# Side-chain substitutions in a minibinder for a DUF2249 protein

The target was a DUF2249 domain-containing protein from Rhodospirillales.

Target sequence: MVKRWRDNDVVHLDLRGLAPPEPMIKVLSEIDGGADYPIIVHLERDPIFLYQELEERGWSGRLMNEEQNNASGEAVVMIELKPDVTR

Starting binder sequence: SEEEREEKLRRKIKTLIENGRRFLKKYGEEPEDLEEAKRQITKRAIKIARKSKDEKFKGSLLKAVKIFLEATKGGVSKDQVEAVLDSLEAILKQ

The predicted pose of the binder on its target:
Amino acid sequence: MVKRWRDNDVVHLDLRGLAPPEPMIKVLSEIDGGADYPIIVHLERDPIFLYQELEERGWSGRLMNEEQNNASGEAVVMIELKPDVTR
Amino acid sequence: SEEEREEKLRRKIKTLIENGRRFLKKYGEEPEDLEEAKRQITKRAIKIARKSKDEKFKGSLLKAVKIFLEATKGGVSKDQVEAVLDSLEAILKQ
């Protein structure tokens, strides 16, 4: 289930549990819908194919934490998405 | 300039190859992940080909994608994804 919330000026999208390509679709829908705020995406793994889609739209993504699977067996990856500053 | 645009498109193909190979190395074992790689690689390669005015480059890209799509109608293997990425790399070197 998609969870979306705002924390200060940052929007969070928790897209864990969705199968490809749904996480990418949700992220790009937010951006194509006119988002101009930073987005933190919560995923199960590094969204390798997303980065080139972001670049084409004038956005960039930064891995905030290592993809690590600990005692819970749950992989959690957080990616910070931002519109490029040099517009 | 047209030359800068065409060079940018070639760099986008190079990036696609690098990302595709990284994806295969890290995630490329399950059928649904291989289907995702097929979907993303073909979509991006076609998009880049459509923007190119270099007819040889454009034609080579579309041919490689067509062959890959035909070969994988019933499902895609890791070797087939690797093969299309190798074909794209060969196109960059021609």
């Amino acid at each position: 289930m998609v969870k979306r919330w705002r924390d200060n000026d940052v929007v969070h999208l928790d897209l864990r549990g969705l199968a490809p390509p749904e996480p990418m679709i949700k992220v790009l829908s937010e951006i194509d819908g006119g988002a101009d705020y930073p987005i933190i995406v919560h995923l199960e793994r590094d969204p390798i194919f997303l980065y080139q889609e972001l670049e084409e739209r004038g956005w960039s993504g930064r891995l905030m934490n290592e993809e690590q699977n600990n005692a819970s067996g749950e992989a959690v990856v957080m990616i910070e998405l931002k519109p490029d500053v040099t517009r | 300039s047209e030359e800068e645009r065409e060079e940018k498109l070639r760099r986008k193909i190079k990036t696609l190859i690098e990302n595709g190979r990284r994806f295969l190395k890290k995630y490329g074992e399950e059928p649904e992940d291989l289907e995702e790689a097929k979907r993303q690689i073909t979509k991006r390669a076609i998009k880049i080909a459509r923007k190119s005015k270099d007819e040889k480059f454009k034609g080579s890209l579309l041919k490689a994608v067509k062959i890959f799509l035909e070969a994988t109608k019933g499902g895609v293997s890791k070797d087939q994804v690797e093969a299309v990425l190798d074909s794209l790399e060969a196109i960059l070197k021609q």

All structures and binding changes described here are computational predictions, not experimental observations.

## Trial 1

The substitutions were K26->E, R44->I and L88->F. On the binder's second helix, R44 had formed salt bridges with target E53 and E56 and packed against Q52. Binder K26, on the first helix, had grazed target D46 and E67, while L88 made no steady contact.

With these changes, the binder was expected to bind less tightly, and they were dropped. I44 still packed against target Q52, and E26 brushed I48. The likeliest cost was the loss of both salt bridges, since isoleucine offers carboxylates no countercharge.

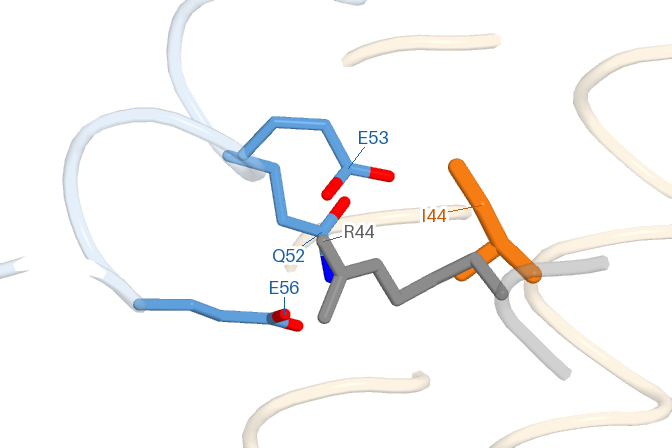
R44->I beside target Q52, E53 and E56, with the old side chain gray, the new one orange and target residues blue. Throughout, dashed lines are the polar contacts of just the one model drawn; the text goes by what most predictions agree on, which may be fewer bonds.

## Trial 2

T15->I was paired with E35->R. Binder T15, on the first helix, had rested against target Q52; E35 had no steady partner.

Where these substitutions were made, predicted affinity was roughly preserved, and the starting design remained the best design so far. I15 kept the same contact and R35 found none, suggesting that the threonine hydroxyl was dispensable.

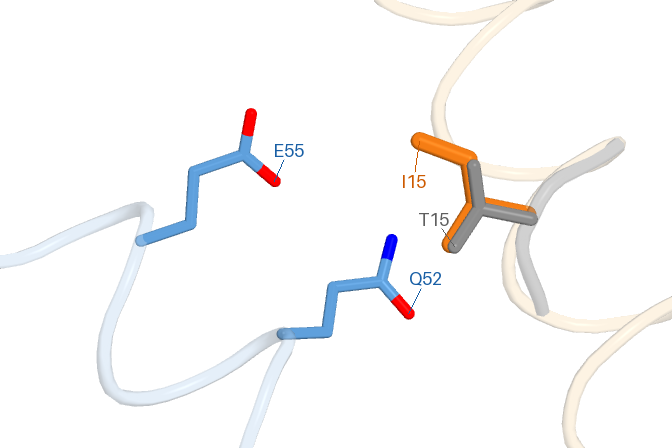
T15->I with target Q52 and E55.

## Trial 3

This trial combined T15->S, Q40->Y and S87->E. Binder T15 had touched target Q52, and Q40, on the second helix, had lain against target M24 and F49. S87 made no steady contact.

The model suggested little effect on recognition of the target, and the variant was set aside. Y40 kept both neighbours and added packing and a hydrogen bond with target E53, while S15 only skimmed Q52. Binder N19 gained a hydrogen bond to target Q52, and binder E36 a salt bridge to target R45. However, N19 left target I48, and binder A37 and I41 left F49. New polar contacts may have been offset by lost nonpolar packing.

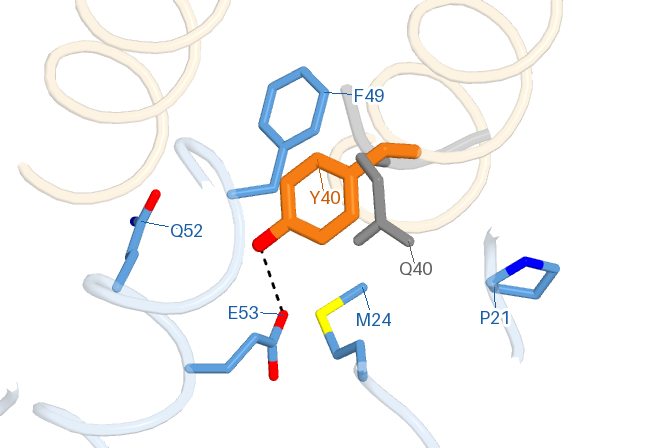
Q40->Y among target P21, M24, F49, Q52 and E53.

## Trial 4

K12->Q and T42->S accompanied R44->I. Binder K12, on the first helix, had made a backbone hydrogen bond with target Q52, and R44 had bridged target E53 and E56. T42 had no steady partner.

The modelled complex was less tight than that of the best design so far, which was retained. Q12 preserved the hydrogen bond, but I44 only grazed target F49, Q52 and E53. The shared substitution with trial 1 pointed to the missing arginine, although neither trial isolated it.

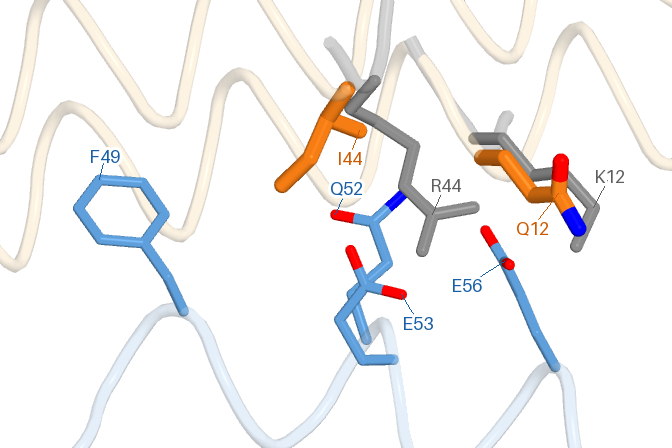
R44->I and K12->Q near target F49, Q52, E53 and E56.

## Trial 5

Next came N19->L, D33->W and K43->S. Binder N19, on the first helix, had packed against target I48. On the second, D33 had formed a salt bridge with target R45, and K43 had brushed E53.

Assessed for binding, the variant was predicted to hold the target far less strongly and was rejected. No reliable bound arrangement emerged, so its contacts could not explain the result. Replacing a charge-paired aspartate with bulky tryptophan was one plausible cause.

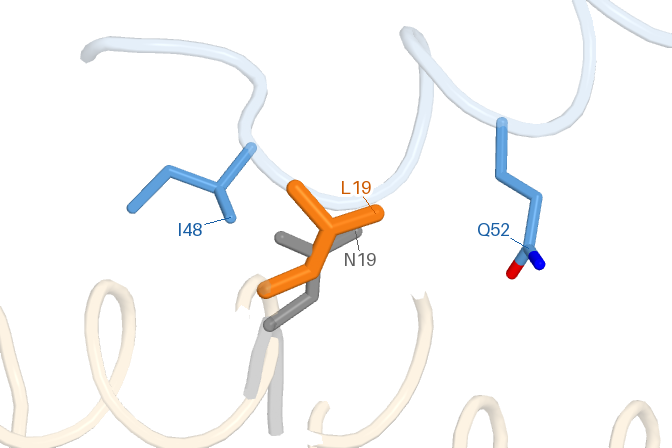
N19->L with target I48 and Q52.

## Trial 6

N19->S was made alone, shortening the binder side chain that had lain against target I48.

With N19->S, the binder was expected to bind about as tightly, and the change was not kept. S19 touched target F49 instead. Either small polar residue apparently suited this spot beside the two hydrophobic side chains.

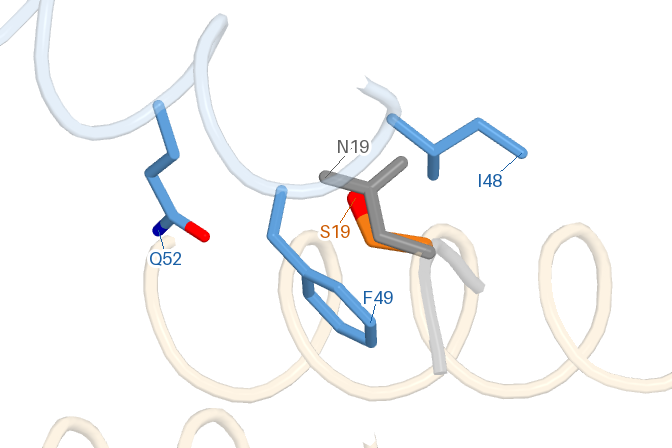
N19->S with target I48, F49 and Q52.

## Trial 7

K26->D reversed the charge of a binder residue that had only grazed target D46 and E67.

Computed affinity held roughly steady, and the starting design stayed in place. D26 made slight contact with target I48. Tolerance of the reversal implied that the lysine had gained little from its acidic neighbours.

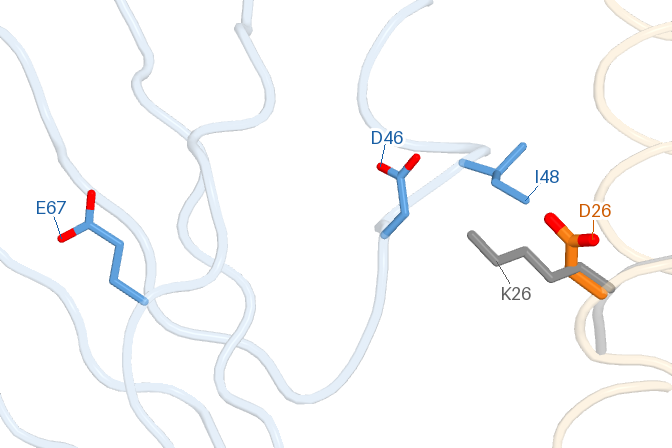
K26->D near target D46, I48 and E67.

## Trial 8

T15->A, L16->V and Y27->G trimmed three side chains on the first helix. Binder T15 had packed against target Q52, which L16 brushed. Y27 had lain against target R45 and I48, hydrogen-bonding to E67 and the backbone of D46.

The model suggested that these substitutions severely hindered recognition, and they were discarded. It could not place the binder with confidence, leaving the cause uncertain. Glycine would have removed the tyrosine's packing and hydrogen bonds and may also have loosened the helix.

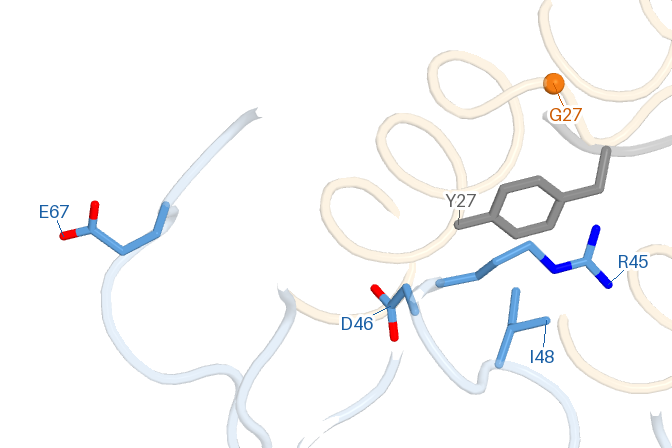
Y27->G with target R45, D46, I48 and E67.

## Trial 9

K26->L and E36->L replaced two charged binder residues. K26 had skimmed target D46 and E67, while E36, on the second helix, had rested against target P20.

The resulting complex was predicted to be tighter, and this variant became the best design so far. L26 packed against target I48, although binder Y27 lost that contact. L36 covered both target loop prolines, P20 and P21. Their nonpolar rings probably suited leucine better than glutamate, which is costly to strip of water, but the two substitutions were not tested separately.

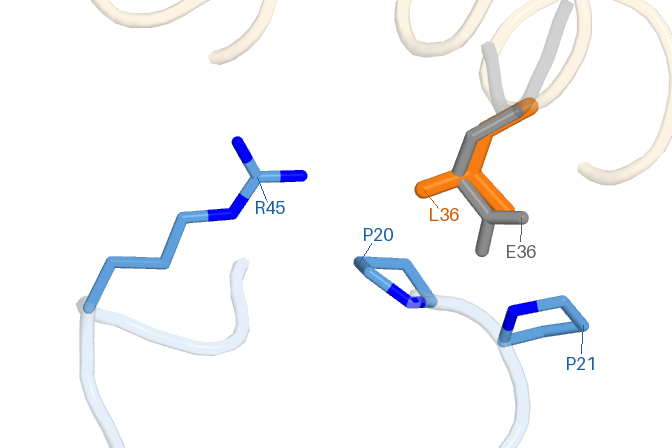
E36->L with target P20, P21 and R45.

## Trial 10

Q40->N was made alone in the new design, removing one methylene from a binder side chain that had packed against target F49.

This variant was computed to bind more strongly than the best design so far and replaced it. N40 retained the F49 contact, and neighbouring binder R39 now packed against target P21. The shorter amide may have let the second helix settle more closely against the target.

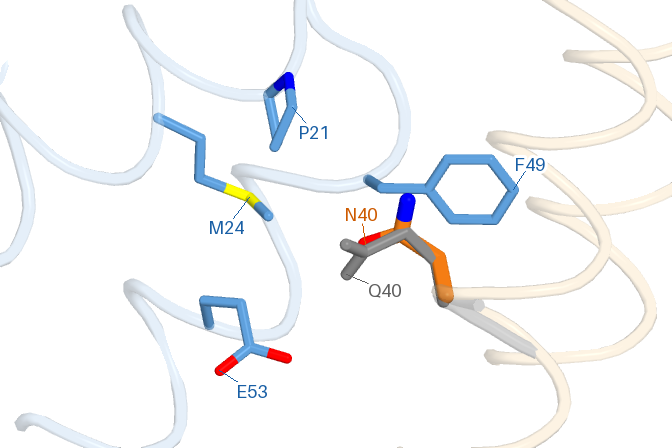
Q40->N among target P21, M24, F49 and E53.

## Trial 11

The substitutions were L16->A, F23->Y and Y27->Q, all on the first helix. Binder L16 had brushed target Q52, and F23 had packed against I48 and F49. Binder Y27 had lain against target R45 and hydrogen-bonded to the D46 backbone.

With these changes, the binder was expected to bind much less tightly, and none was kept. All three positions retained their partners, Q27 also touched target I48, and binder K47 gained a salt bridge to target E56. Binder N19 and I41, however, lost their packing on target I48 and F49, respectively. The contacts only partly explained so large a decline; greater polarity beside this hydrophobic patch may have contributed.

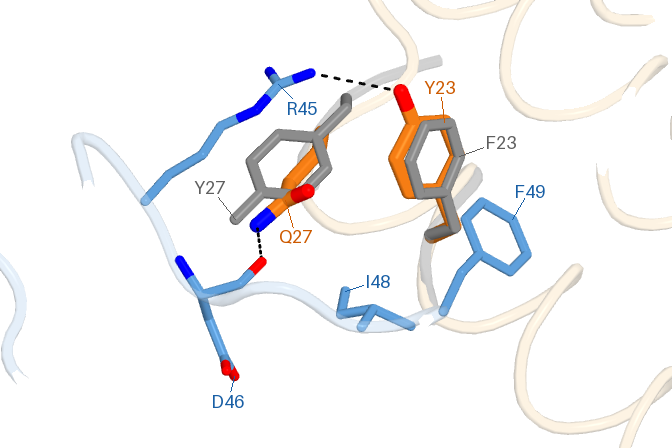
Y27->Q and F23->Y with target R45, D46, I48 and F49.

## Trial 12

K12->R was paired with R44->L. In the best design so far, binder K12 had a backbone hydrogen bond with target Q52 and a salt bridge to E56. Binder R44 had packed against Q52 and E56 and bridged E53 and E56.

Where these substitutions were made, predicted affinity fell sharply, and the pair was rejected. R12 kept only the hydrogen bond, L44 made only glancing contacts, and binder A37 left target F49. Binder K43 and K47 formed new salt bridges with the target glutamates, but these apparently could not replace the original pairings.

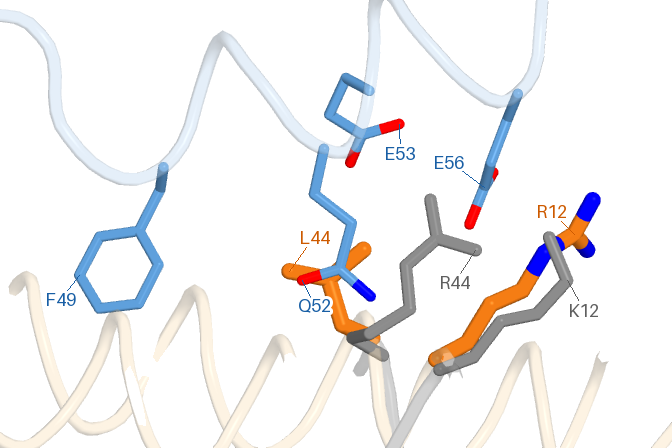
R44->L and K12->R near target F49, Q52, E53 and E56.

## Trial 13

This trial combined K12->F, T15->Y and A37->N. Binder K12 and T15 had both contacted target Q52, with K12 also bridging E56. Binder A37, on the second helix, had sat against target F49.

The model suggested greatly impaired recognition, so the best design so far stood. No dependable binding geometry was found. Two aromatic rings near target Q52 could have caused crowding, as could a larger, polar residue against F49, but the cause remained unresolved.

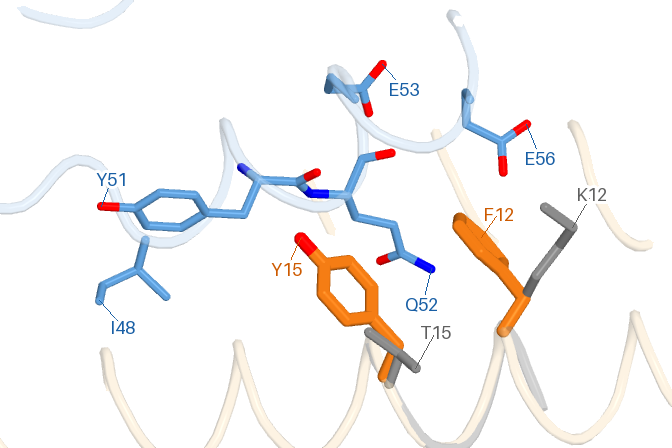
K12->F and T15->Y, overlaid on the earlier design's pose, with target I48, Y51, Q52, E53 and E56.

## Trial 14

R22->L and R44->Q removed two binder arginines. R22, on the first helix, had formed a salt bridge with target D46 and packed against I48. R44 had paired with target E53 and E56.

The modelled complex was far less tight than that of the best design so far, and the variant was dropped. L22 kept only the packing, while Q44 made just a hydrogen bond to target E53. Binder K47 gained a salt bridge to E53, yet losing charge pairs on both helices probably outweighed it.

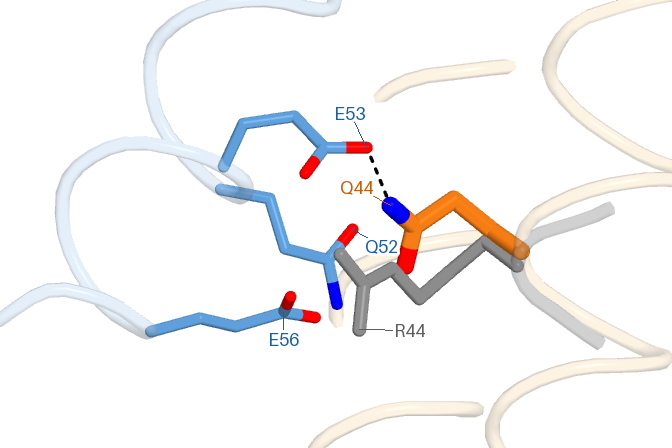
R44->Q with target Q52, E53 and E56.

## Trial 15

D33->W, I41->M and R44->Q all lay on the second helix. Binder D33 had paired with target R45, I41 had packed against F49, and R44 had bridged E53 and E56.

Assessed for binding, the variant was predicted to attach much less strongly and was not retained. Its placement on the target was too uncertain to assign contacts. The result echoed trials 5 and 14 and was consistent with a need for charge pairing, without singling out one substitution.

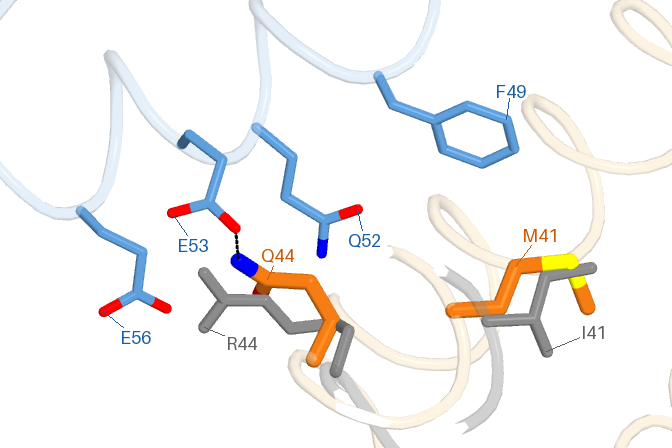
R44->Q and I41->M near target F49, Q52, E53 and E56.

## Trial 16

The substitutions were K8->R, L26->E and K43->F. Binder L26 had packed against target I48; neither lysine had a steady partner in the best design so far.

With these changes, the binder was expected to bind more tightly, and all three were kept. F43 packed against target E53, E26 maintained the I48 contact, and binder Y27 regained its own. R8 made no steady contact. Added packing may have outweighed a newly close approach between positively charged binder R44 and target R57, though no substitution could be credited alone.

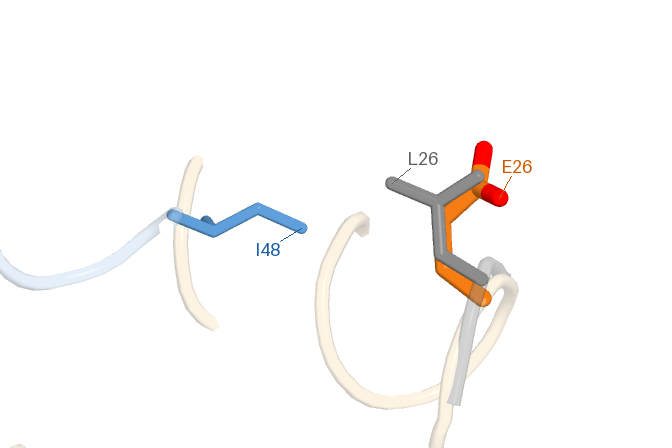
L26->E beside target I48.

## What the predictions favor

The best design overall came from trial 16 and carried K8->R, K26->E, E36->L, Q40->N and K43->F. Its interface was modelled with confidence, and it was predicted to bind far more tightly than the starting design.

Final binder sequence: SEEEREERLRRKIKTLIENGRRFLKEYGEEPEDLELAKRNITFRAIKIARKSKDEKFKGSLLKAVKIFLEATKGGVSKDQVEAVLDSLEAILKQ

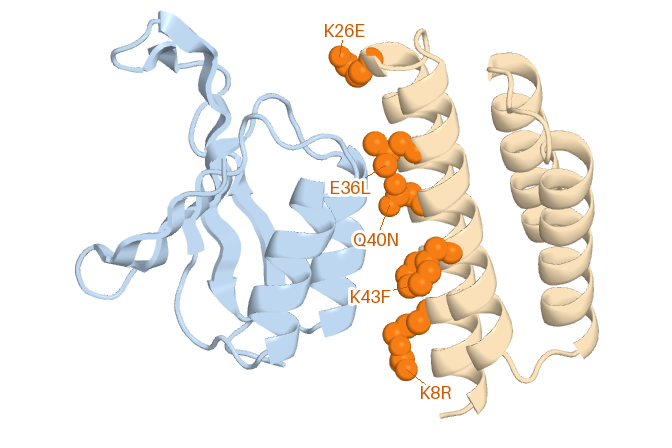
The final complex, with the target pale blue, the binder pale orange and side chains that differ from the start shown as orange spheres.

The predictions favor nonpolar packing flanked by matched charges. Binder F23 covered target I48 and F49, with small A37 and aliphatic I41 also against F49, while Y27 combined packing with a hydrogen bond to the target's D46 backbone. Leucine at binder position 36 appeared to suit target P20 and P21. Asparagine at 40 was the only improvement traced to a single substitution, and phenylalanine at 43 added packing against target E53.

Around this patch, the predictions favor keeping binder R44 opposite target E53 and E56, binder K12 near E56, binder R22 opposite D46 and binder D33 opposite R45. Binder positions 15, 19 and 26 tolerated some variation. The changes to avoid, though seen only in combinations, are neutral residues at 44, loss of the aromatic ring at 27, tryptophan at 33 and possibly added polarity against target F49.